The target is a response regulator transcription factor from Chloroflexota.

Target sequence: MGLRILFVEKDVTTADLLLPSLERKGYQVVVAQTQRQAMSRIRSGRPDLIVLDVTSFGAGGYKVSDAVRAKLDGVPAILLLEAGHAGLADTADAYMTPPFTSRKLLYRVRKLAEQLTSREIRAGSLIFDPDTRILHRGDTTSHLRPKEAALLVYFIENSGKVLSREQIIRAVWETEYFGDTRTLSVHVCWLRDKIEENPRAPILLRTVRGVGYRFEAPDT

Starting minibinder sequence: MPRFKLKGNFSPEERRRMKRIAKPIRRPLADLLLDYAKNGGDIDEEEAEYLMSVLEFLEEIIFQ

Predicted starting complex, target first:
Amino acid sequence: MGLRILFVEKDVTTADLLLPSLERKGYQVVVAQTQRQAMSRIRSGRPDLIVLDVTSFGAGGYKVSDAVRAKLDGVPAILLLEAGHAGLADTADAYMTPPFTSRKLLYRVRKLAEQLTSREIRAGSLIFDPDTRILHRGDTTSHLRPKEAALLVYFIENSGKVLSREQIIRAVWETEYFGDTRTLSVHVCWLRDKIEENPRAPILLRTVRGVGYRFEAPDT
Amino acid sequence: MPRFKLKGNFSPEERRRMKRIAKPIRRPLADLLLDYAKNGGDIDEEEAEYLMSVLEFLEEIIFQ
Repeated sequence: MGLRILFVEKDVTTADLLLPSLERKGYQVVVAQTQRQAMSRIRSGRPDLIVLDVTSFGAGGYKVSDAVRAKLDGVPAILLLEAGHAGLADTADAYMTPPFTSRKLLYRVRKLAEQLTSREIRAGSLIFDPDTRILHRGDTTSHLRPKEAALLVYFIENSGKVLSREQIIRAVWETEYFGDTRTLSVHVCWLRDKIEENPRAPILLRTVRGVGYRFEAPDT
Repeated sequence: MPRFKLKGNFSPEERRRMKRIAKPIRRPLADLLLDYAKNGGDIDEEEAEYLMSVLEFLEEIIFQ
């Protein structure tokens, strides 16, 4: 996950408390203490998600929120609001009221990040969503069986490397039972039917005779 | 199509018995599904998908 979070808070109290938890999860957090500083941070690098502590800006807090969010079309926002002010959050993607705990914030950040971050895995003309196991090969769409999906991900993660049959079986089937590679052959053959334009003349997933397989997609 | 998964905990003796039954079945089934992928066959696509689910279940038995 390496998503960028812009955390806007005047006194940096909640940000300081919650920052270690966010960073432990792999988020990159940039803090801004004023509207002007927030705009400067935005120019330096567009964030993926905004956390705005409206409570920290007093009466002007919603104005700061509106100005920042107007600059970041399509970037989801979590507003930190005082109790009883939730009606002011009808334009936000999420909000929180006190107490502002790390558990509550992390849950909301994760939910929004999942909606934003494509879990798609890409290699050449292949676009694969591991959550749905839907594969796009150009205009062609297919659904991968669980082991086909696991194989594809493993091959893409090791693109360009020659992988032995034992390495593949250990990684995908999580077993040291290597006595019959026919299982792997079946699943590779079925995977090729979905990723190759011509499965009988594979160009992406090639057999390395006597060794195993190599996956390599052309640059696009 | 159906997805078969092992349910419950089995004793080591039960697991050994299950493996003894599964191993001789898996090899002919894998050969059939490999031949289907290369040449087609007397079974249709729906039957092939079902048998592939059976193969995956046998893998779960054997590799556990």

All structures and binding changes here are computed by a model that predicts and rates interfaces; none is measured.

## Trial 1

Changing binder tyrosine 36 to leucine and glutamate 49 to tryptophan decreases predicted affinity. In the starting design, Tyr36 rests against the target's Trp190, while Glu49 makes a salt bridge and a backbone hydrogen bond with target Arg145. The variant has no reliable placement, possibly because it gives up both the ring at 36 and the acid at 49. The starting design remains the incumbent.

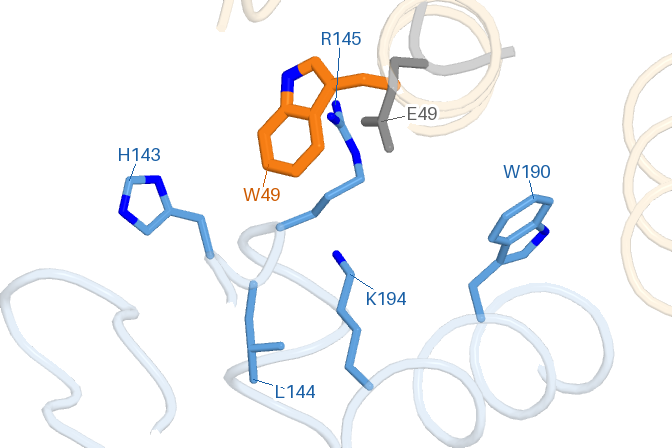
Glutamate 49 to tryptophan, with the old side chain gray, the new one orange, and target residues including Arg145 and Trp190 blue. The close-ups each come from a single predicted structure, whose polar contacts are dashed; the text counts only contacts that most of the models share.

## Trial 2

The binder replacements arginine 27 to glutamine, leucine 33 to asparagine and isoleucine 62 to lysine come out far behind in the prediction. In the incumbent, Arg27 lies near the target's similarly charged Arg182, Leu33 meets Trp190, and Ile62 grazes Tyr177. Making hydrophobic positions polar may outweigh any relief of repulsion, but the variant's binding geometry is too uncertain to tell.

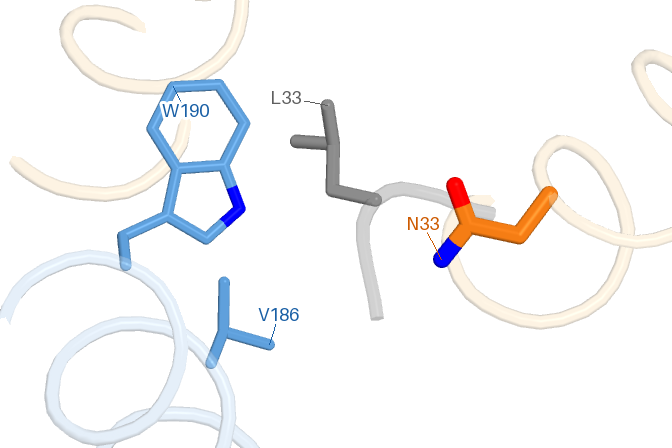
Leucine 33 to asparagine, overlaid on the incumbent's pose beside target Val186 and Trp190.

## Trial 3

With glutamate 56 to glutamine, isoleucine 62 to valine and phenylalanine 63 to leucine, the binder is far inferior by the score. These second-helix replacements neutralize an acid paired with target Arg145 and remove a ring lying against target Trp173, Thr175, Tyr177 and Thr183. Either loss could explain why the model finds no dependable arrangement.

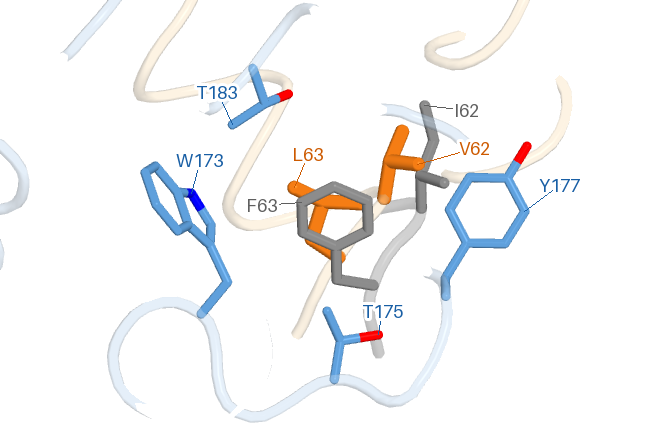
Phenylalanine 63 to leucine and isoleucine 62 to valine, with target Trp173, Thr175, Tyr177 and Thr183.

## Trial 4

Binder alanine 30 goes to glycine, lysine 38 to alanine and alanine 48 to serine, and predicted affinity decreases sharply. Ala30 and Lys38 only brush the target in the incumbent, whereas Ala48 sits against target Trp190. The new contacts cannot be assigned with confidence. Glycine may loosen the first helix, and serine may suit the tryptophan surface poorly.

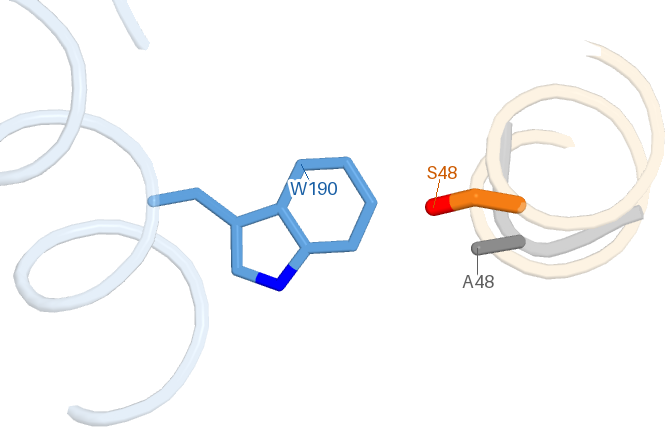
Alanine 48 to serine, superimposed on the incumbent's pose next to target Trp190.

## Trial 5

Taking binder glutamate 49 to leucine and serine 53 to alanine is inferior by the score. Both original side chains make polar contacts with target Arg145, and their nonpolar successors hardly reach it. New contacts from the binder's Met1 and Pro2 apparently do not compensate, which suggests that Arg145 needs polar partners.

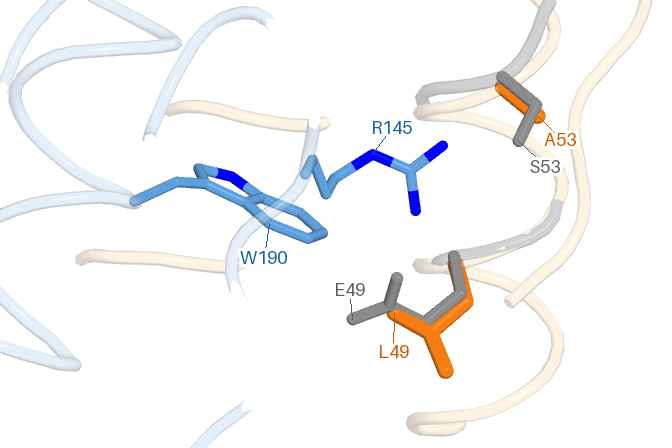
Glutamate 49 to leucine and serine 53 to alanine, near target Arg145 and Trp190.

## Trial 6

Predicted affinity increases when binder glutamate 45 changes to arginine and serine 53 to aspartate. Glu45 has no consistent partner, but Arg45 lies against target Trp190, despite the nearby positive charge of target Lys194. Asp53 turns a hydrogen bond with target Arg145 into a salt bridge. Packing and charge pairing could each contribute, and both replacements pass into the new incumbent.

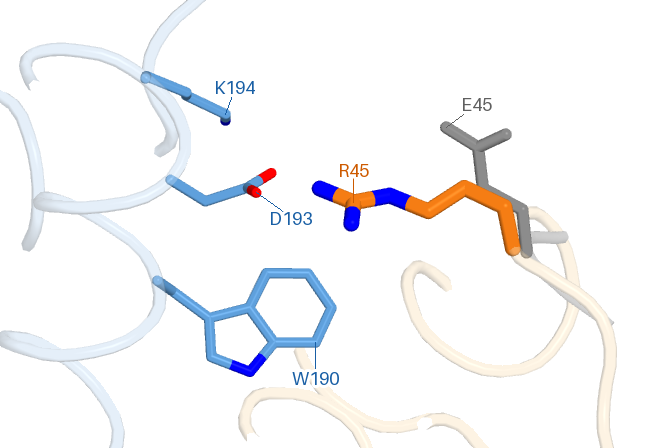
Glutamate 45 to arginine, with target Trp190, Asp193 and Lys194.

## Trial 7

A binder carrying leucine 34 to lysine and arginine 45 to serine comes out behind in the prediction. Lys34 keeps leucine's contacts with target Val186 and Cys189 and hydrogen-bonds to Ser185. Ser45 loses touch with target Trp190, as does binder Tyr36. Binder Leu33 and Ile43 now meet that ring, seemingly without making up the difference.

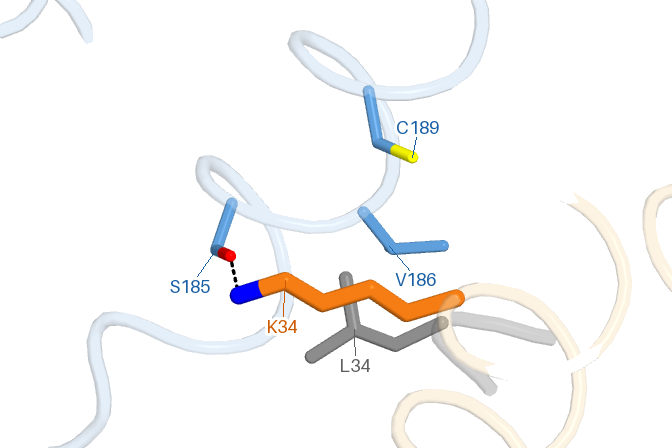
Leucine 34 to lysine, beside target Ser185, Val186 and Cys189.

## Trial 8

Changing binder leucine 34 to phenylalanine and aspartate 53 to phenylalanine greatly decreases predicted affinity. Phe34 retains leucine's neighbors and adds target Arg182, although binder Ala30 loses its contact there. Phe53 merely skims target Arg145. The lost salt bridge is a plausible cause, though the replacements are not tested separately.

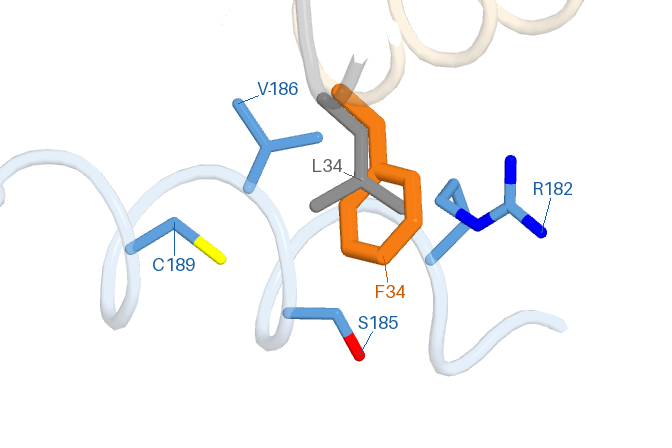
Leucine 34 to phenylalanine, among target Arg182, Ser185, Val186 and Cys189.

## Trial 9

The binder replacements arginine 27 to serine and glutamate 56 to lysine are markedly inferior by the score. In this incumbent, Arg27 forms a salt bridge with target Asp180, and Glu56 with target Arg145. Neither new residue can keep its pairing, and Lys56 brings positive charge toward an already basic patch. That may be why no trustworthy complex emerges.

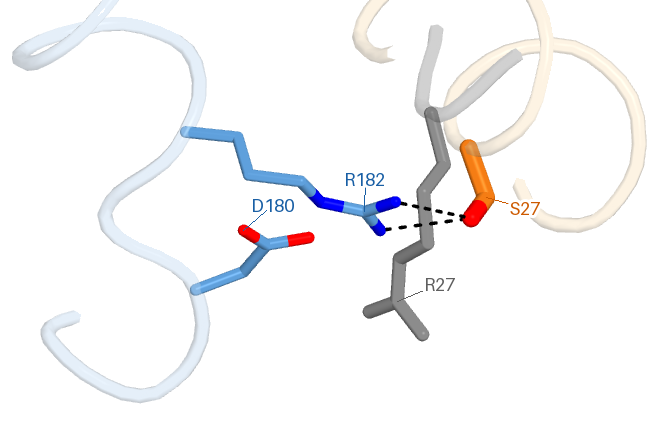
Arginine 27 to serine, with target Asp180 and Arg182.

## Trial 10

With glutamate 49 to asparagine and methionine 52 to phenylalanine, the binder comes out behind in the prediction. Asn49 keeps the backbone hydrogen bond to target Arg145 and bonds to Trp190, but forfeits the salt bridge. Phe52 touches more of the target than methionine does, yet binder Arg45 leaves Trp190 and Leu34 leaves target Cys189. The rigid ring may disturb the surrounding fit.

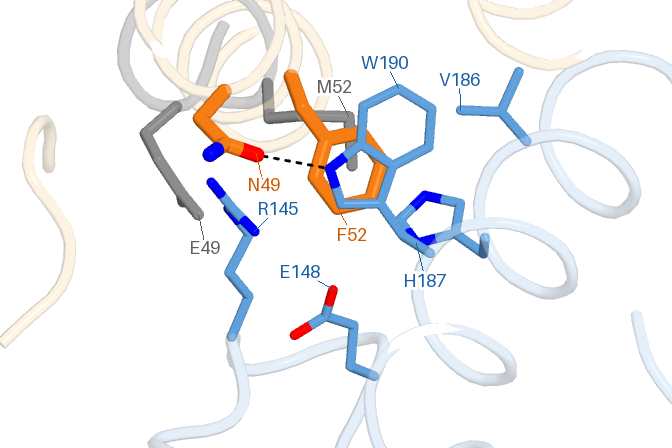
Methionine 52 to phenylalanine and glutamate 49 to asparagine, with target Arg145, His187 and Trp190 among those drawn.

## Trial 11

Binder lysine 23 goes to arginine, alanine 30 to leucine and alanine 37 to glutamine, and predicted affinity increases greatly. Leu30 extends from target Arg182 to Thr183, and Gln37 settles against target Cys189, which alanine scarcely reaches. Arg23 makes no lasting contact. Fuller packing along the first helix probably explains the gain, even though binder Arg26 trades its salt bridge with target Asp180 for a hydrogen bond to that residue's backbone. This variant becomes the incumbent.

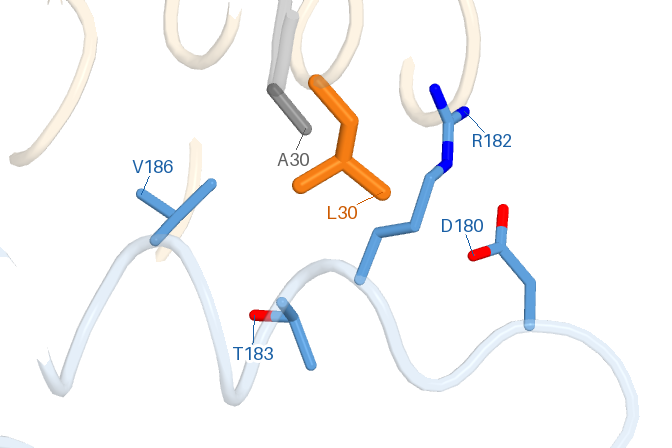
Alanine 30 to leucine, near target Asp180, Arg182, Thr183 and Val186.

## Trial 12

Changing binder leucine 33 to isoleucine, arginine 45 to lysine and aspartate 53 to asparagine is inferior by the score. Ile33 preserves contact with target Val186. The incumbent's Arg45 both covers target Trp190 and pairs with Asp193, whereas Lys45 only grazes the ring. Asn53 reduces the salt bridge with target Arg145 to a hydrogen bond. Even conservative replacements seem costly when they break charge pairs.

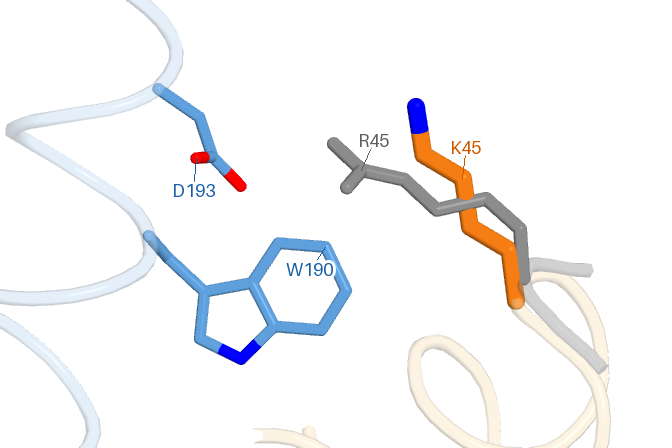
Arginine 45 to lysine, beside target Trp190 and Asp193.

## Trial 13

Predicted affinity decreases steeply with binder glutamine 37 to asparagine and glutamate 56 to lysine. The incumbent's Glu56 nestles among target Arg145, Lys147 and His187, hydrogen-bonding to His187 and the Lys147 backbone. Lysine is probably repelled there, and the shorter Asn37 may miss target Cys189. The variant cannot be placed reliably, so both explanations are tentative.

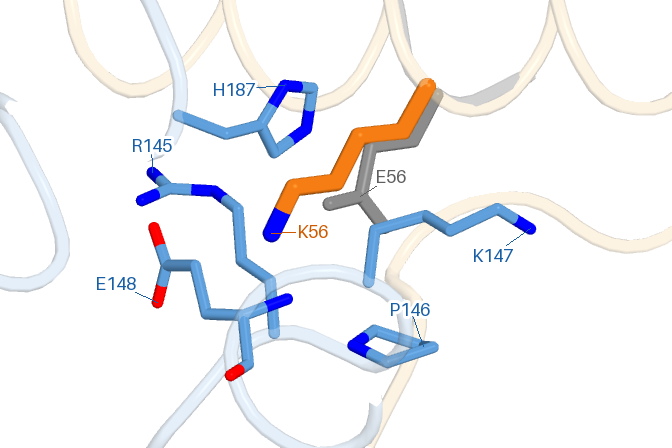
Glutamate 56 to lysine, overlaid on the incumbent's pose near target Arg145, Lys147 and His187.

## Trial 14

Taking binder alanine 48 to leucine and methionine 52 to aspartate leaves the design far behind in the prediction. Ala48 fits against target Trp190, and Met52 spans target Arg145, Val186, His187 and Trp190. The model settles on no clear binding mode for the variant. Leucine may crowd the ring, while aspartate would put a short, charged group at a largely nonpolar contact.

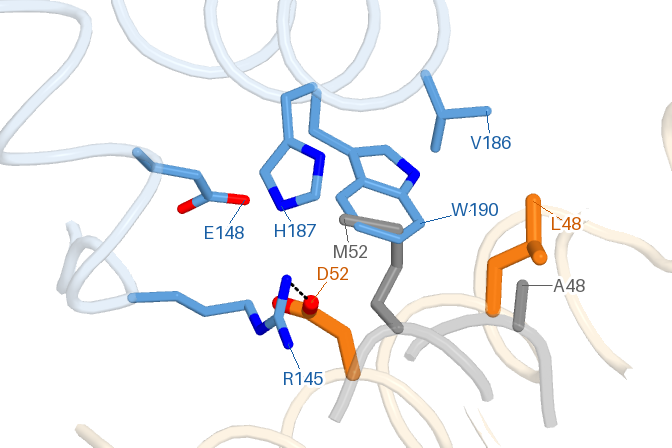
Methionine 52 to aspartate and alanine 48 to leucine, with target residues including Val186, His187 and Trp190.

## Trial 15

The binder replacements glutamate 56 to aspartate and phenylalanine 63 to glutamate leave predicted affinity about unchanged. Asp56 keeps only the hydrogen bond to target His187. Glu63 still touches target Trp173 and gains a salt bridge with Lys147, but leaves Thr175 and Tyr177 and approaches the acidic Glu174. Gains and losses may cancel, and the incumbent stays.

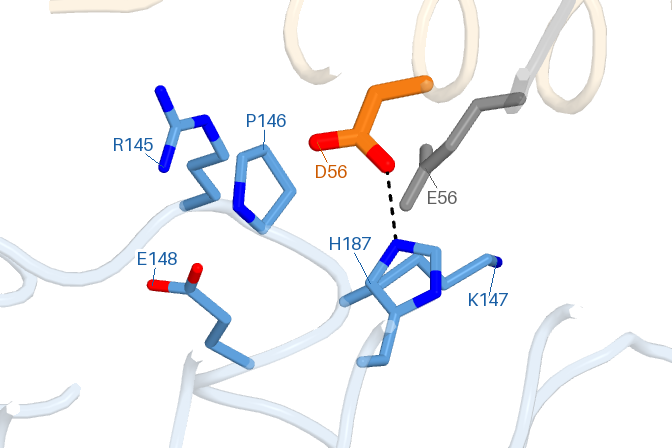
Glutamate 56 to aspartate, near target Arg145, Lys147 and His187.

## Trial 16

A binder with arginine 27 to aspartate and aspartate 53 to glutamine is far inferior by the score. Reversing the charge at 27 creates a salt bridge with target Arg182, but turns attraction to target Asp180 into likely repulsion. Gln53 makes only glancing contact with target Arg145. The new pairing appears insufficient to offset these losses.

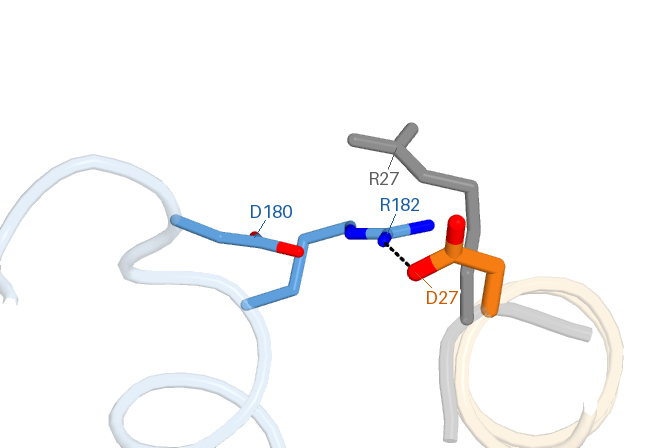
Arginine 27 to aspartate, with target Asp180 and Arg182.

## Trial 17

Changing binder leucine 34 to glutamate and glutamine 37 to valine comes out ahead in the prediction. Glu34 gives up target Val186 but stays against Arg182 and adds a salt bridge to it. Val37 contacts target Trp190 as well as Cys189. Binder Glu49 also gains a salt bridge with target Arg145 and a hydrogen bond to Trp190. Charge matching and nonpolar packing may both help, and both replacements are kept.

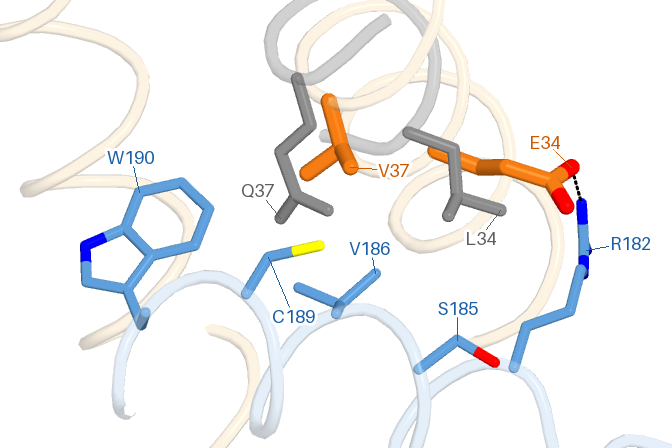
Glutamine 37 to valine and leucine 34 to glutamate, with target residues including Arg182, Cys189 and Trp190.

## The final design

The incumbent after trial 17 is the best overall, far ahead of the start in the prediction. It differs by Arg23, Leu30, Glu34, Val37, Arg45 and Asp53.

Final sequence: MPRFKLKGNFSPEERRRMKRIARPIRRPLLDLLEDYVKNGGDIDREEAEYLMDVLEFLEEIIFQ

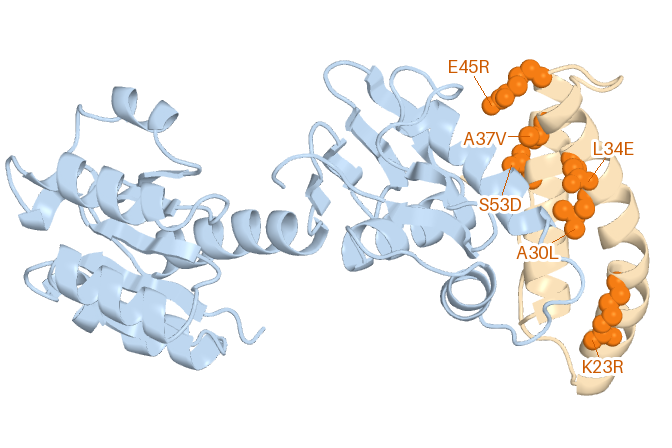
The whole final complex, with the target pale blue, the binder pale orange, and side chains that differ from the start as orange spheres.

## What the predictions favor

Every trial combines replacements, so preferences at single positions are inferences. Around target Val186, Cys189 and Trp190, the predictions favor close packing from binder Leu33, Tyr36, Val37, a small Ala48 and a flexible Met52. Arginine suits binder position 45, where it reaches both Trp190 and target Asp193.

The target's Arg145, Lys147 and His187 patch favors acids at binder positions 49, 53 and 56. Near target Asp180 and Arg182, mixed charges are preferred: binder Arg27 for the former, Asp31 and Glu34 for the latter, and Leu30 packed alongside. Binder Glu59 and Phe63 cover target Trp173, although glutamate at 63 is tolerated together with Asp56.

The predictions disfavor designs that put lysine at binder position 56, remove the acid at 49 or 53, replace Arg27 or Arg45, enlarge Ala48, or put a charge at 52. Extra contacts from a bulkier side chain do not appear to repay a broken salt bridge to target Arg145.